# A Worked Nanobody Interface: Substitutions Against Thioredoxin Domain-Containing Protein 17

A tyrosine on a helix, with aspartates close by in the sequence, is the landmark of this site. It belongs to thioredoxin domain-containing protein 17 from the salmon louse, *Lepeophtheirus salmonis*. The binder is a nanobody, a single antibody domain that reaches its target largely through three loops, CDR1 to CDR3.

Target sequence: MKADVHGYEGFLSKVKEMEALGGTLAVLFTGSIDPSSGKSWCPDCVVAEPIVDSVMKDKTEVHFLRVFVGPRDFWKDPQCPFRTNPDTRLKSIPTLIIWKSQSKLDGYDITDPNLIAMLFED

Starting nanobody: EVQLVESGGGLVQAGESLRLSCAASGSEFIFRSMGWYRQPPGKQREGVAAILKDGIRLYAESVKGRFAISKANAKNTVYLQMNSLRPEDTAVYYCKVTTRSDPYWGQGTQVTVSS

Here is the predicted structure of the unmutated complex.
């Protein structure tokens, strides 16, 4: 199953639904689209998303959830729930995680398709 | 600012073992990630094993159970222990490290496995 959600509450609801399907759940946290420009406010996310999408295209057995974290000001707040939630504890975006595991890619590593693919070779 | 020197490649028979080393020079021992990639003859470079910044080890399915990645903190060195080698493991093996902003690659070391 593949899905996109917007905001923290949408994330909480959808991740619970997709976890209940069983199997491997990959979650990508990315910057939201700025309505005034029609573009993501997160340049690093724009670079990483097509690379992640390309690898995930061939992983039909893996559930994939894309989470748009909200406006830039919401994300930058140190109290942002994506940063404080013990199941996410995000320090940066873009971040790709295997849900309920310690496996996480961010920074330059999330742009390496070989590293992305190896997350699923567990 | 980071330089990588691989060693330990060579010619071996199937079933034998090799240990690759990659010495990284830099101002800090802590890198975000360190890993091994290989390029078989006539093929694209592929990932083999990696240690992520939080210590998680990843392996390609083709090497899982046979290869082990490790690092020595005091030596700023990452290792790849390659056991039960097969002819299809023949490749140039590259070390890669990722710092905060950039990846760095070694020059590669040849591994040849004869049947």
């Amino acid at each position: 199953m593949k899905a996109d959600v917007h905001g923290y509450e949408g994330f909480l609801s959808k991740v619970k639904e997709m976890e209940a399907l069983g199997g491997t759940l990959a979650v990508l946290f990315t910057g939201s689209i700025d309505p005034s420009s029609g573009k993501s406010w997160c340049p690093d996310c724009v670079v990483a998303e097509p690379i992640v999408d390309s690898v995930m295209k061939d992983k039909t057995e893996v559930h994939f959830l894309r989470v748009f974290v909200g406006p830039r000001d919401f994300w930058k707040d140190p109290q942002c729930p994506f940063r404080t939630n013990p199941d996410t504890r995000l320090k940066s975006i873009p971040t790709l995680i295997i849900w309920k595991s310690q496996s996480k890619l961010d920074g330059y590593d999330i742009t390496d398709p070989n590293l992305i693919a190896m997350l699923f070779e567990d | 600012e980071v330089q990588l020197v691989e060693s330990g490649g060579g010619l071996v028979q199937a079933g034998e073992s090799l240990r690759l080393s990659c010495a990284a020079s830099g101002s800090e021992f802590i890198f975000r990630s360190m890993g091994w990639y290989r390029q078989p003859p006539g093929k694209q470079r592929e990932g083999v094993a990696a240690i992520l910044k939080d210590g998680i080890r990843l392996y390609a399915e083709s090497v899982k159970g046979r290869f082990a990645i490790s690092k020595a903190n005091a030596k700023n060195t990452v290792y790849l222990q390659m056991n039960s080698l097969r002819p299809e493991d023949t490749a140039v093996y590259y070390c890669k490290v990722t710092t905060r902003s950039d990846p760095y690659w070694g020059q590669g070391t040849q591994v040849t496995v004869s049947s």

Residues are numbered sequentially along each chain, not by an antibody scheme. The landmark is target Y108. Around it lie the acidic residues D44, D106, D109, D112 and D122, and an apolar patch formed by L105, L115, M118 and L119.

In the starting nanobody, K53 (CDR2) and K96 (CDR3) formed salt bridges with D106 and D112. S33 (CDR1) and T98 (CDR3) hydrogen-bonded to D109, while P103 (CDR3) packed on Y108. L58 (CDR2) covered M118 and L119.

No binding was measured here: the structures and the effects described are all computed predictions. Each mutant is compared with the reference, meaning the best design up to that point.

## K53N and P103Y

Here K53N, in CDR2, and P103Y, in CDR3, were examined together. Predicted binding to the target was essentially unaffected by them, and the starting design remained the reference. K53 had held a salt bridge with target D106, whereas N53 made no lasting contact. At position 103, tyrosine packed on Y108 just as proline had. An aromatic ring can stack against another, which may be why Y103 kept that contact.

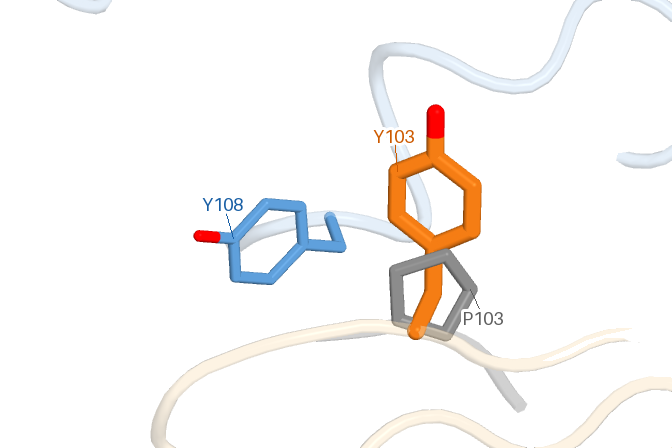
Close-up of P103Y beside target Y108, with the old side chain in gray, the new one in orange and the target in blue. Only one of the repeated predictions is pictured each time, with dashes for its possible hydrogen bonds; the description keeps to bonds found in a majority of the models.

## S33V, D54N and I56H

With S33V in CDR1 and D54N and I56H in CDR2, binding came out stronger, by prediction, than for the reference. This mutant became the new reference. S33 had hydrogen-bonded to D109; V33 packed on D109 and L115 instead. D54 had only grazed Q102, but the N54 side chain hydrogen-bonded to that residue's backbone. I56 had packed on Q102; H56 packed on Q102 and S103 and hydrogen-bonded to S103 and D122. Histidine can form hydrogen bonds that isoleucine cannot, a likely part of the gain, though the three substitutions were not separated.

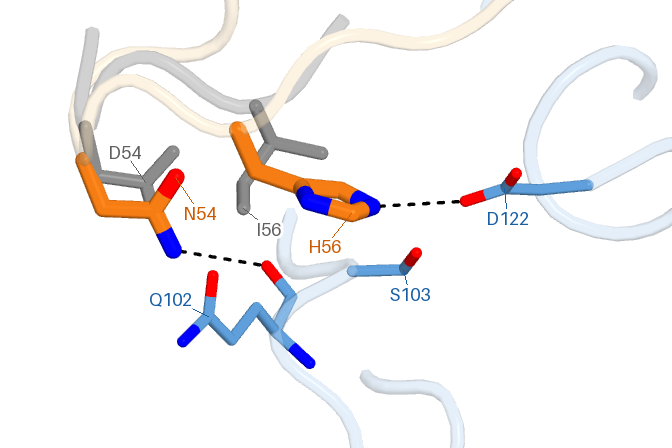
Close-up of I56H and D54N near target Q102, S103 and D122.

## L52K and K53Q

Predicted change in binding for L52K with K53Q, neighbors in CDR2: a large decrease. The reference was kept. L52 had made only light contact with a group of target residues that included L105 and L115, while K53 had paired with D106. Neither K52 nor Q53 could be placed reliably in the model, so their new contacts are unknown. One possible reason for the loss is that a charged lysine was poorly suited to the apolar leucines near position 52.

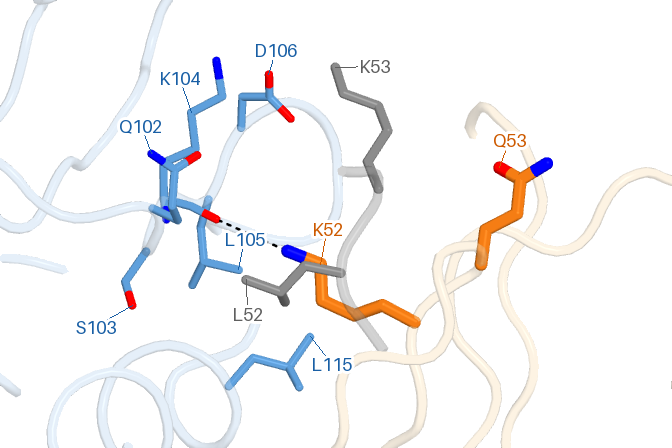
Close-up of L52K and K53Q near target Q102, S103, K104, L105, D106 and L115.

## F31D and T98N

All told, the mutant carrying F31D in CDR1 and T98N in CDR3 was predicted to bind the target more strongly, and it became the reference. Position 31 had no lasting target contact before or after the change. T98 had hydrogen-bonded to D109 and packed against it; N98 kept the hydrogen bond and packed on Y108. Nearby, the binder's R32 lost its contacts with D106 and D109. Asparagine's slightly longer polar side chain may have served both Y108 and D109, but the share owed to F31D is unknown.

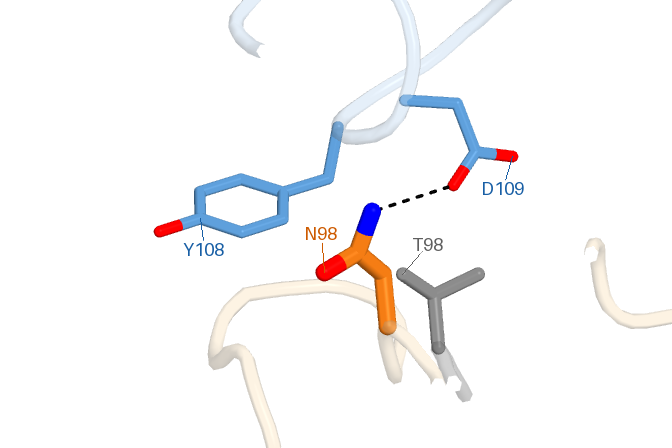
Close-up of T98N near target Y108 and D109.

## K96H and N98Y

Here two CDR3 substitutions, K96H and N98Y, were examined. Predicted binding to the target was greatly diminished by them, so the reference stood. K96 had formed a salt bridge with D112, and H96 made no lasting contact. Y98 packed on D109, D112 and L115 and hydrogen-bonded to D112, but the contacts of N98 with Y108 and D109 changed or disappeared, and P103 no longer packed on Y108. Histidine is usually mostly uncharged at neutral pH, which probably made it a poorer partner for D112 than lysine.

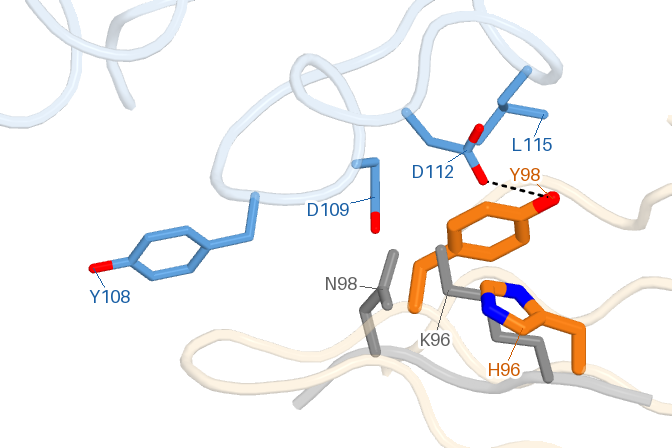
Close-up of N98Y and K96H near target Y108, D109, D112 and L115.

## L52Q and R100P

With L52Q in CDR2 and R100P in CDR3, binding came out much weaker, by prediction, than for the reference, which was retained. L52 had packed on S103, and R100 had made only slight contact with Y108. The model gave no dependable position for either Q52 or P100. The contacts therefore do not explain the loss or show which substitution mattered more.

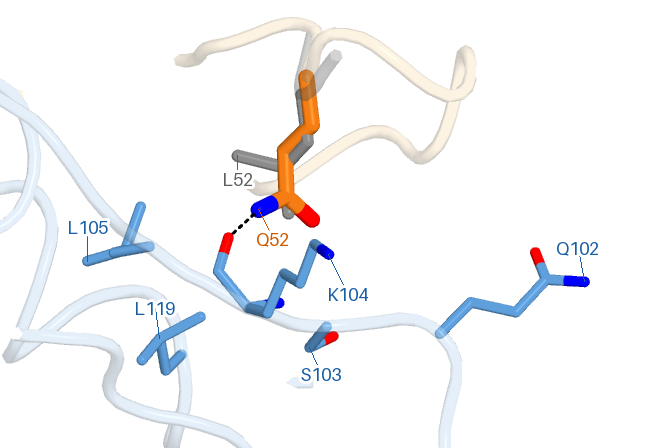
Close-up of L52Q near target Q102, S103, K104, L105 and L119.

## N54L and R100F

Predicted change in binding for N54L in CDR2 with R100F in CDR3: a large decrease. The reference did not change. The N54 side chain had hydrogen-bonded to the backbone of Q102; L54 merely brushed that residue. H56 also stopped packing on S103. F100 touched Y108 as lightly as R100 had. Leucine's side chain cannot hydrogen-bond, which may account for part of the loss.

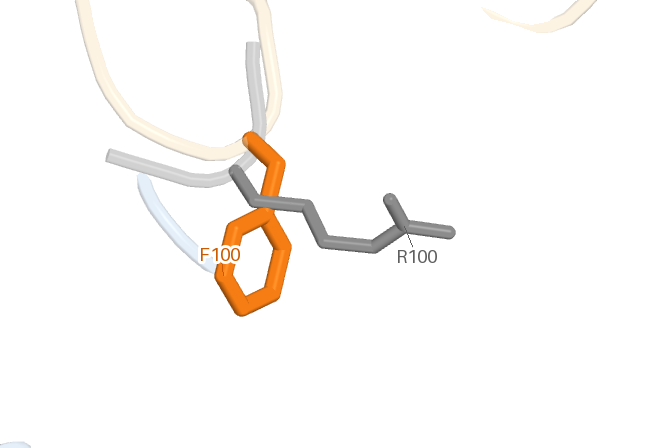
Close-up of R100F, with no target residue near enough to be drawn.

## V33T and R100D

All told, the mutant with V33T in CDR1 and R100D in CDR3 was predicted to bind the target no differently, and the reference was kept. V33 had packed on D109 and L115. T33 packed on D109 and hydrogen-bonded to it, but gave up L115. D100 had no lasting contact, replacing an arginine that had offered little. Threonine's hydrogen bond may have offset the lost apolar contact.

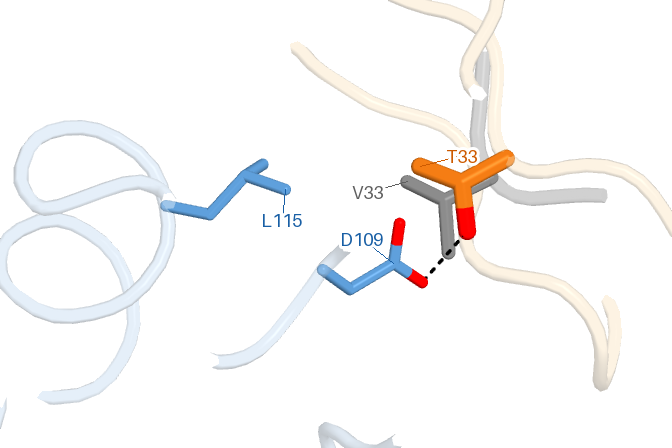
Close-up of V33T near target D109 and L115.

## H56P and K96S

Here H56P, in CDR2, and K96S, in CDR3, were examined. Predicted binding to the target was greatly diminished by them, and the reference remained. H56 had packed on Q102 and S103 and hydrogen-bonded to S103; P56 packed on Q102 alone. K96 had bridged to D112, while S96 made no lasting contact. New contacts from G47 to N114 and from L52 to L105 did not rescue the mutant. Serine carries no charge to pair with D112, a likely contributor, although H56P may also have played a part.

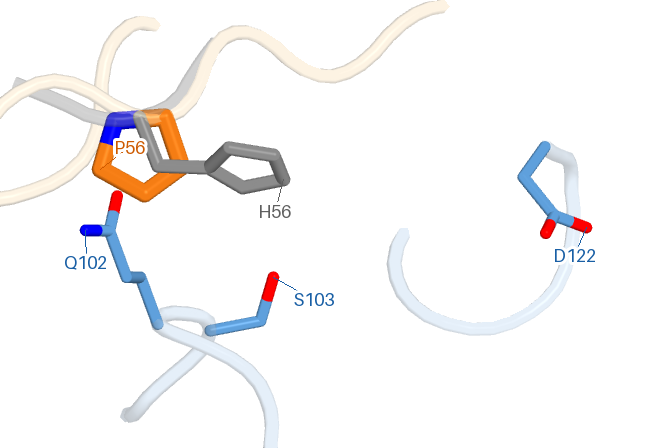
Close-up of H56P near target Q102, S103 and D122.

## H56F and S101K

With H56F in CDR2 and S101K in CDR3, binding came out weaker, by prediction, than for the reference, which stayed in place. F56 still packed on Q102 and S103, but the hydrogen bond from H56 to S103 was gone. K101 made only slight contact with Y108, as S101 had. Phenylalanine's side chain cannot hydrogen-bond, which plausibly explains some of the loss.

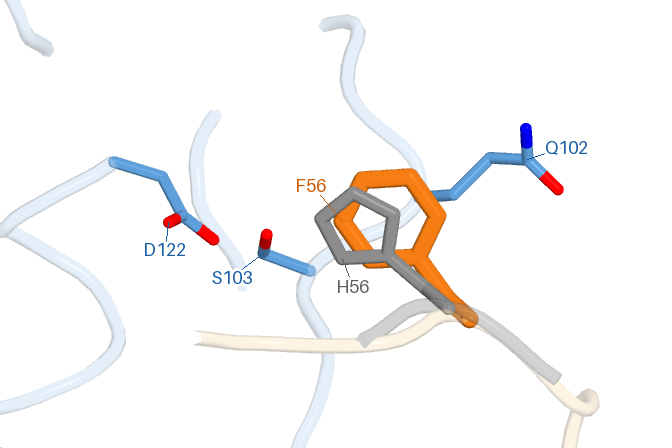
Close-up of H56F near target Q102, S103 and D122.

## H56K and D102F

Predicted change in binding for H56K in CDR2 with D102F in CDR3: essentially none. The reference was retained. K56 kept its packing on Q102 and formed a salt bridge with D122, but lost the contacts H56 had made with S103. F102, like D102 before it, only skimmed Y108. The attraction between lysine and aspartate may have compensated for the loss at S103.

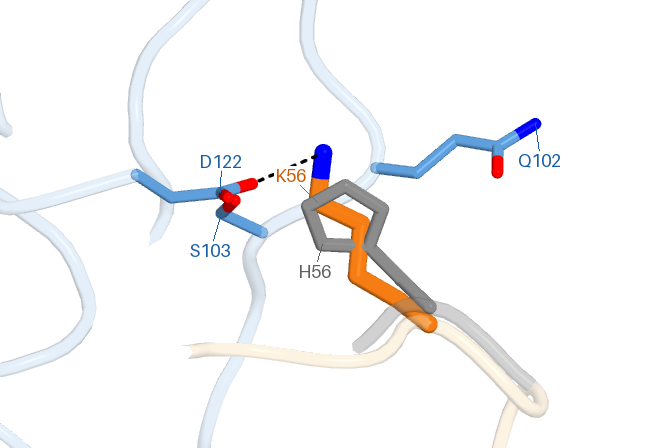
Close-up of H56K near target Q102, S103 and D122.

## T99V and S101K

All told, the mutant with T99V and S101K, both in CDR3, was predicted to bind the target more strongly, and it became the reference. T99 had made slight contact with Y108, and V99 made none that lasted. S101 had also just touched Y108; K101 packed on it and formed a salt bridge with D44. That new pairing of opposite charges probably helped. K101 had not formed it alongside F56, so the benefit cannot be assigned to S101K alone.

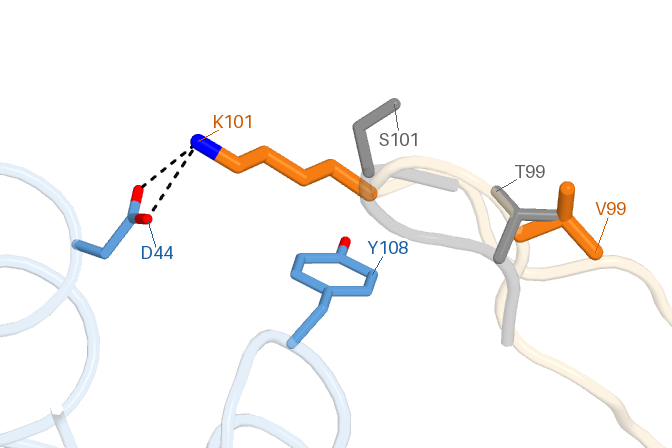
Close-up of S101K and T99V near target D44 and Y108.

## V33I, K53S and K101Y

Here V33I in CDR1, K53S in CDR2 and K101Y in CDR3 were examined. Predicted binding to the target was greatly diminished by them, and the reference was kept. I33 still packed on D109 but lost L115. S53 made no lasting contact in place of the salt bridge from K53 to D106. Y101 hydrogen-bonded to D44 and packed on D44, G107 and Y108, yet the salt bridge was gone. Losing two positive charges that had faced aspartates may have outweighed the added packing.

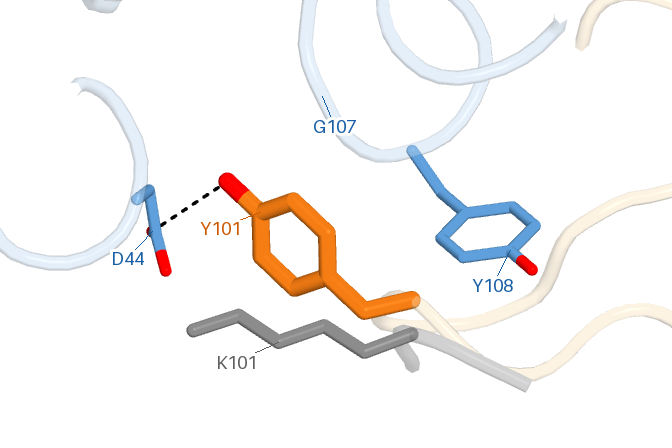
Close-up of K101Y near target D44, G107 and Y108.

## N54H, L58N and K96H

With N54H and L58N in CDR2 and K96H in CDR3, binding came out much weaker, by prediction, than for the reference, which was unchanged. N54 had hydrogen-bonded to the backbone of Q102, L58 had packed on M118, L119 and D122, and K96 had bridged to D112. None of the three replacements could be positioned with confidence. Polar asparagine was probably a poor match for M118 and L119, but the three effects cannot be separated.

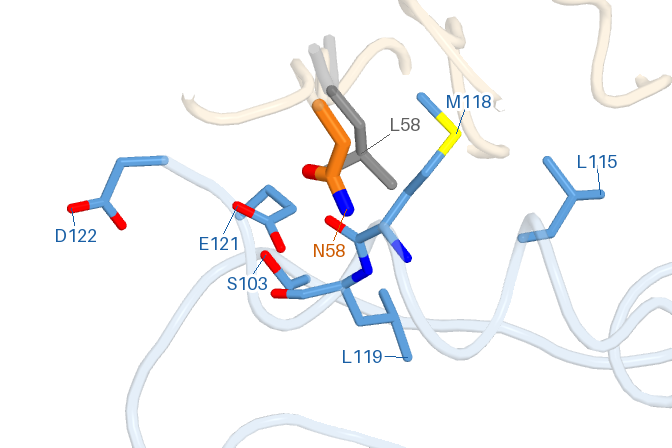
Close-up of L58N near target S103, L115, M118, L119, E121 and D122.

## L52M and K53H

Predicted change in binding for L52M with K53H, both in CDR2: a large decrease. The reference stood. M52 packed on K104 and L105, where L52 had packed on S103. H53 made no lasting contact, so the salt bridge to D106 was lost. Histidine's usually weak positive charge may have contributed, although losing the same bridge in K53N, alongside P103Y, had carried no clear penalty.

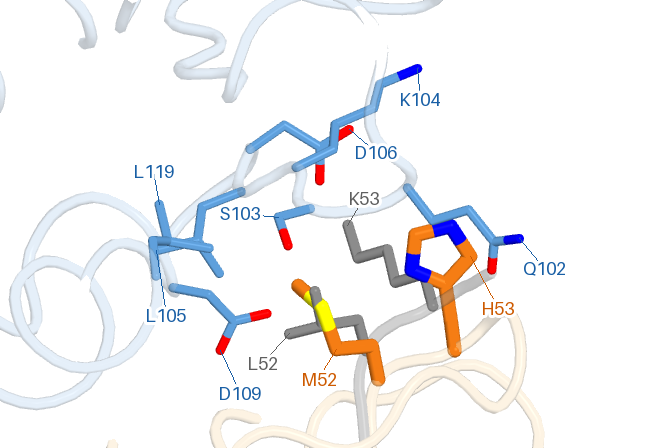
Close-up of L52M and K53H near target Q102, S103, K104, L105, D106, D109 and L119.

## V33Y and L58M

All told, the mutant with V33Y in CDR1 and L58M in CDR2 was predicted to bind the target much more weakly, and the reference was kept. Y33 packed on D109 and L115, as V33 had. M58 gained L115 and kept M118 and L119, but lost D122. L52 gained packing on L105, while K101 lost its packing on Y108. These modest changes do not explain so large a drop; tyrosine's extra bulk may have disturbed the surroundings.

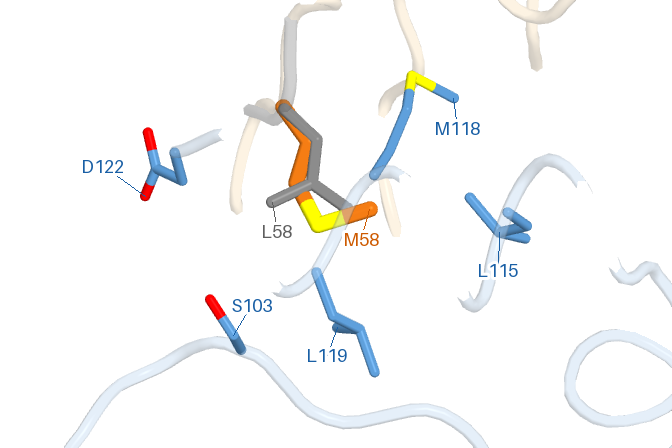
Close-up of L58M near target S103, L115, M118, L119 and D122.

## The Final Design

The best design overall was the T99V and S101K mutant, which also carried S33V, D54N, I56H, F31D and T98N. Its binding was predicted to be far stronger than that of the starting nanobody.

Final nanobody: EVQLVESGGGLVQAGESLRLSCAASGSEFIDRVMGWYRQPPGKQREGVAAILKNGHRLYAESVKGRFAISKANAKNTVYLQMNSLRPEDTAVYYCKVNVRKDPYWGQGTQVTVSS

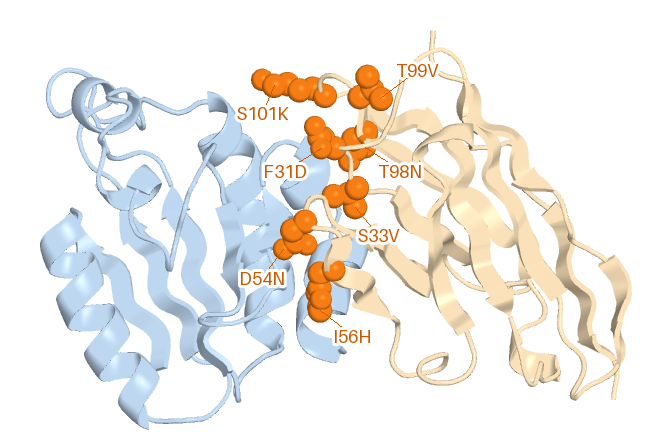
The whole final complex, with the target in pale blue, the binder in pale orange and the side chains that differ from the start as orange spheres.

## What This Target Wants from a Binder

The predictions favor positive charge opposite the target's aspartates. K96 faces D112, and every mutant that lost this lysine fell sharply, though always with other substitutions present. K101 can reach D44, and tyrosine there did not prove an adequate substitute in the combination tried. K53 pairs with D106, but its importance is less certain: one mutant without it held level, and three others dropped sharply.

Position 56 favors a side chain that can hydrogen-bond or carry positive charge. Histidine served well and lysine appeared comparable, while proline and phenylalanine came with losses. Asparagine suits position 54, where it reaches the backbone of Q102, and position 98, where it meets Y108 and D109.

Leucine is the safer choice at position 58, against M118 and L119, and at position 52, where lysine, glutamine and methionine all accompanied large losses. At position 33, valine and threonine looked interchangeable, whereas isoleucine and tyrosine appeared only in much weaker mutants. Position 103 accepted proline or tyrosine against Y108.

The predictions therefore advise against giving up the lysine at 96, putting polar residues at 58, or replacing the hydrogen-bonding residues at 54 and 56 with purely apolar ones. Because substitutions were tested in groups, these remain preferences to be checked one at a time.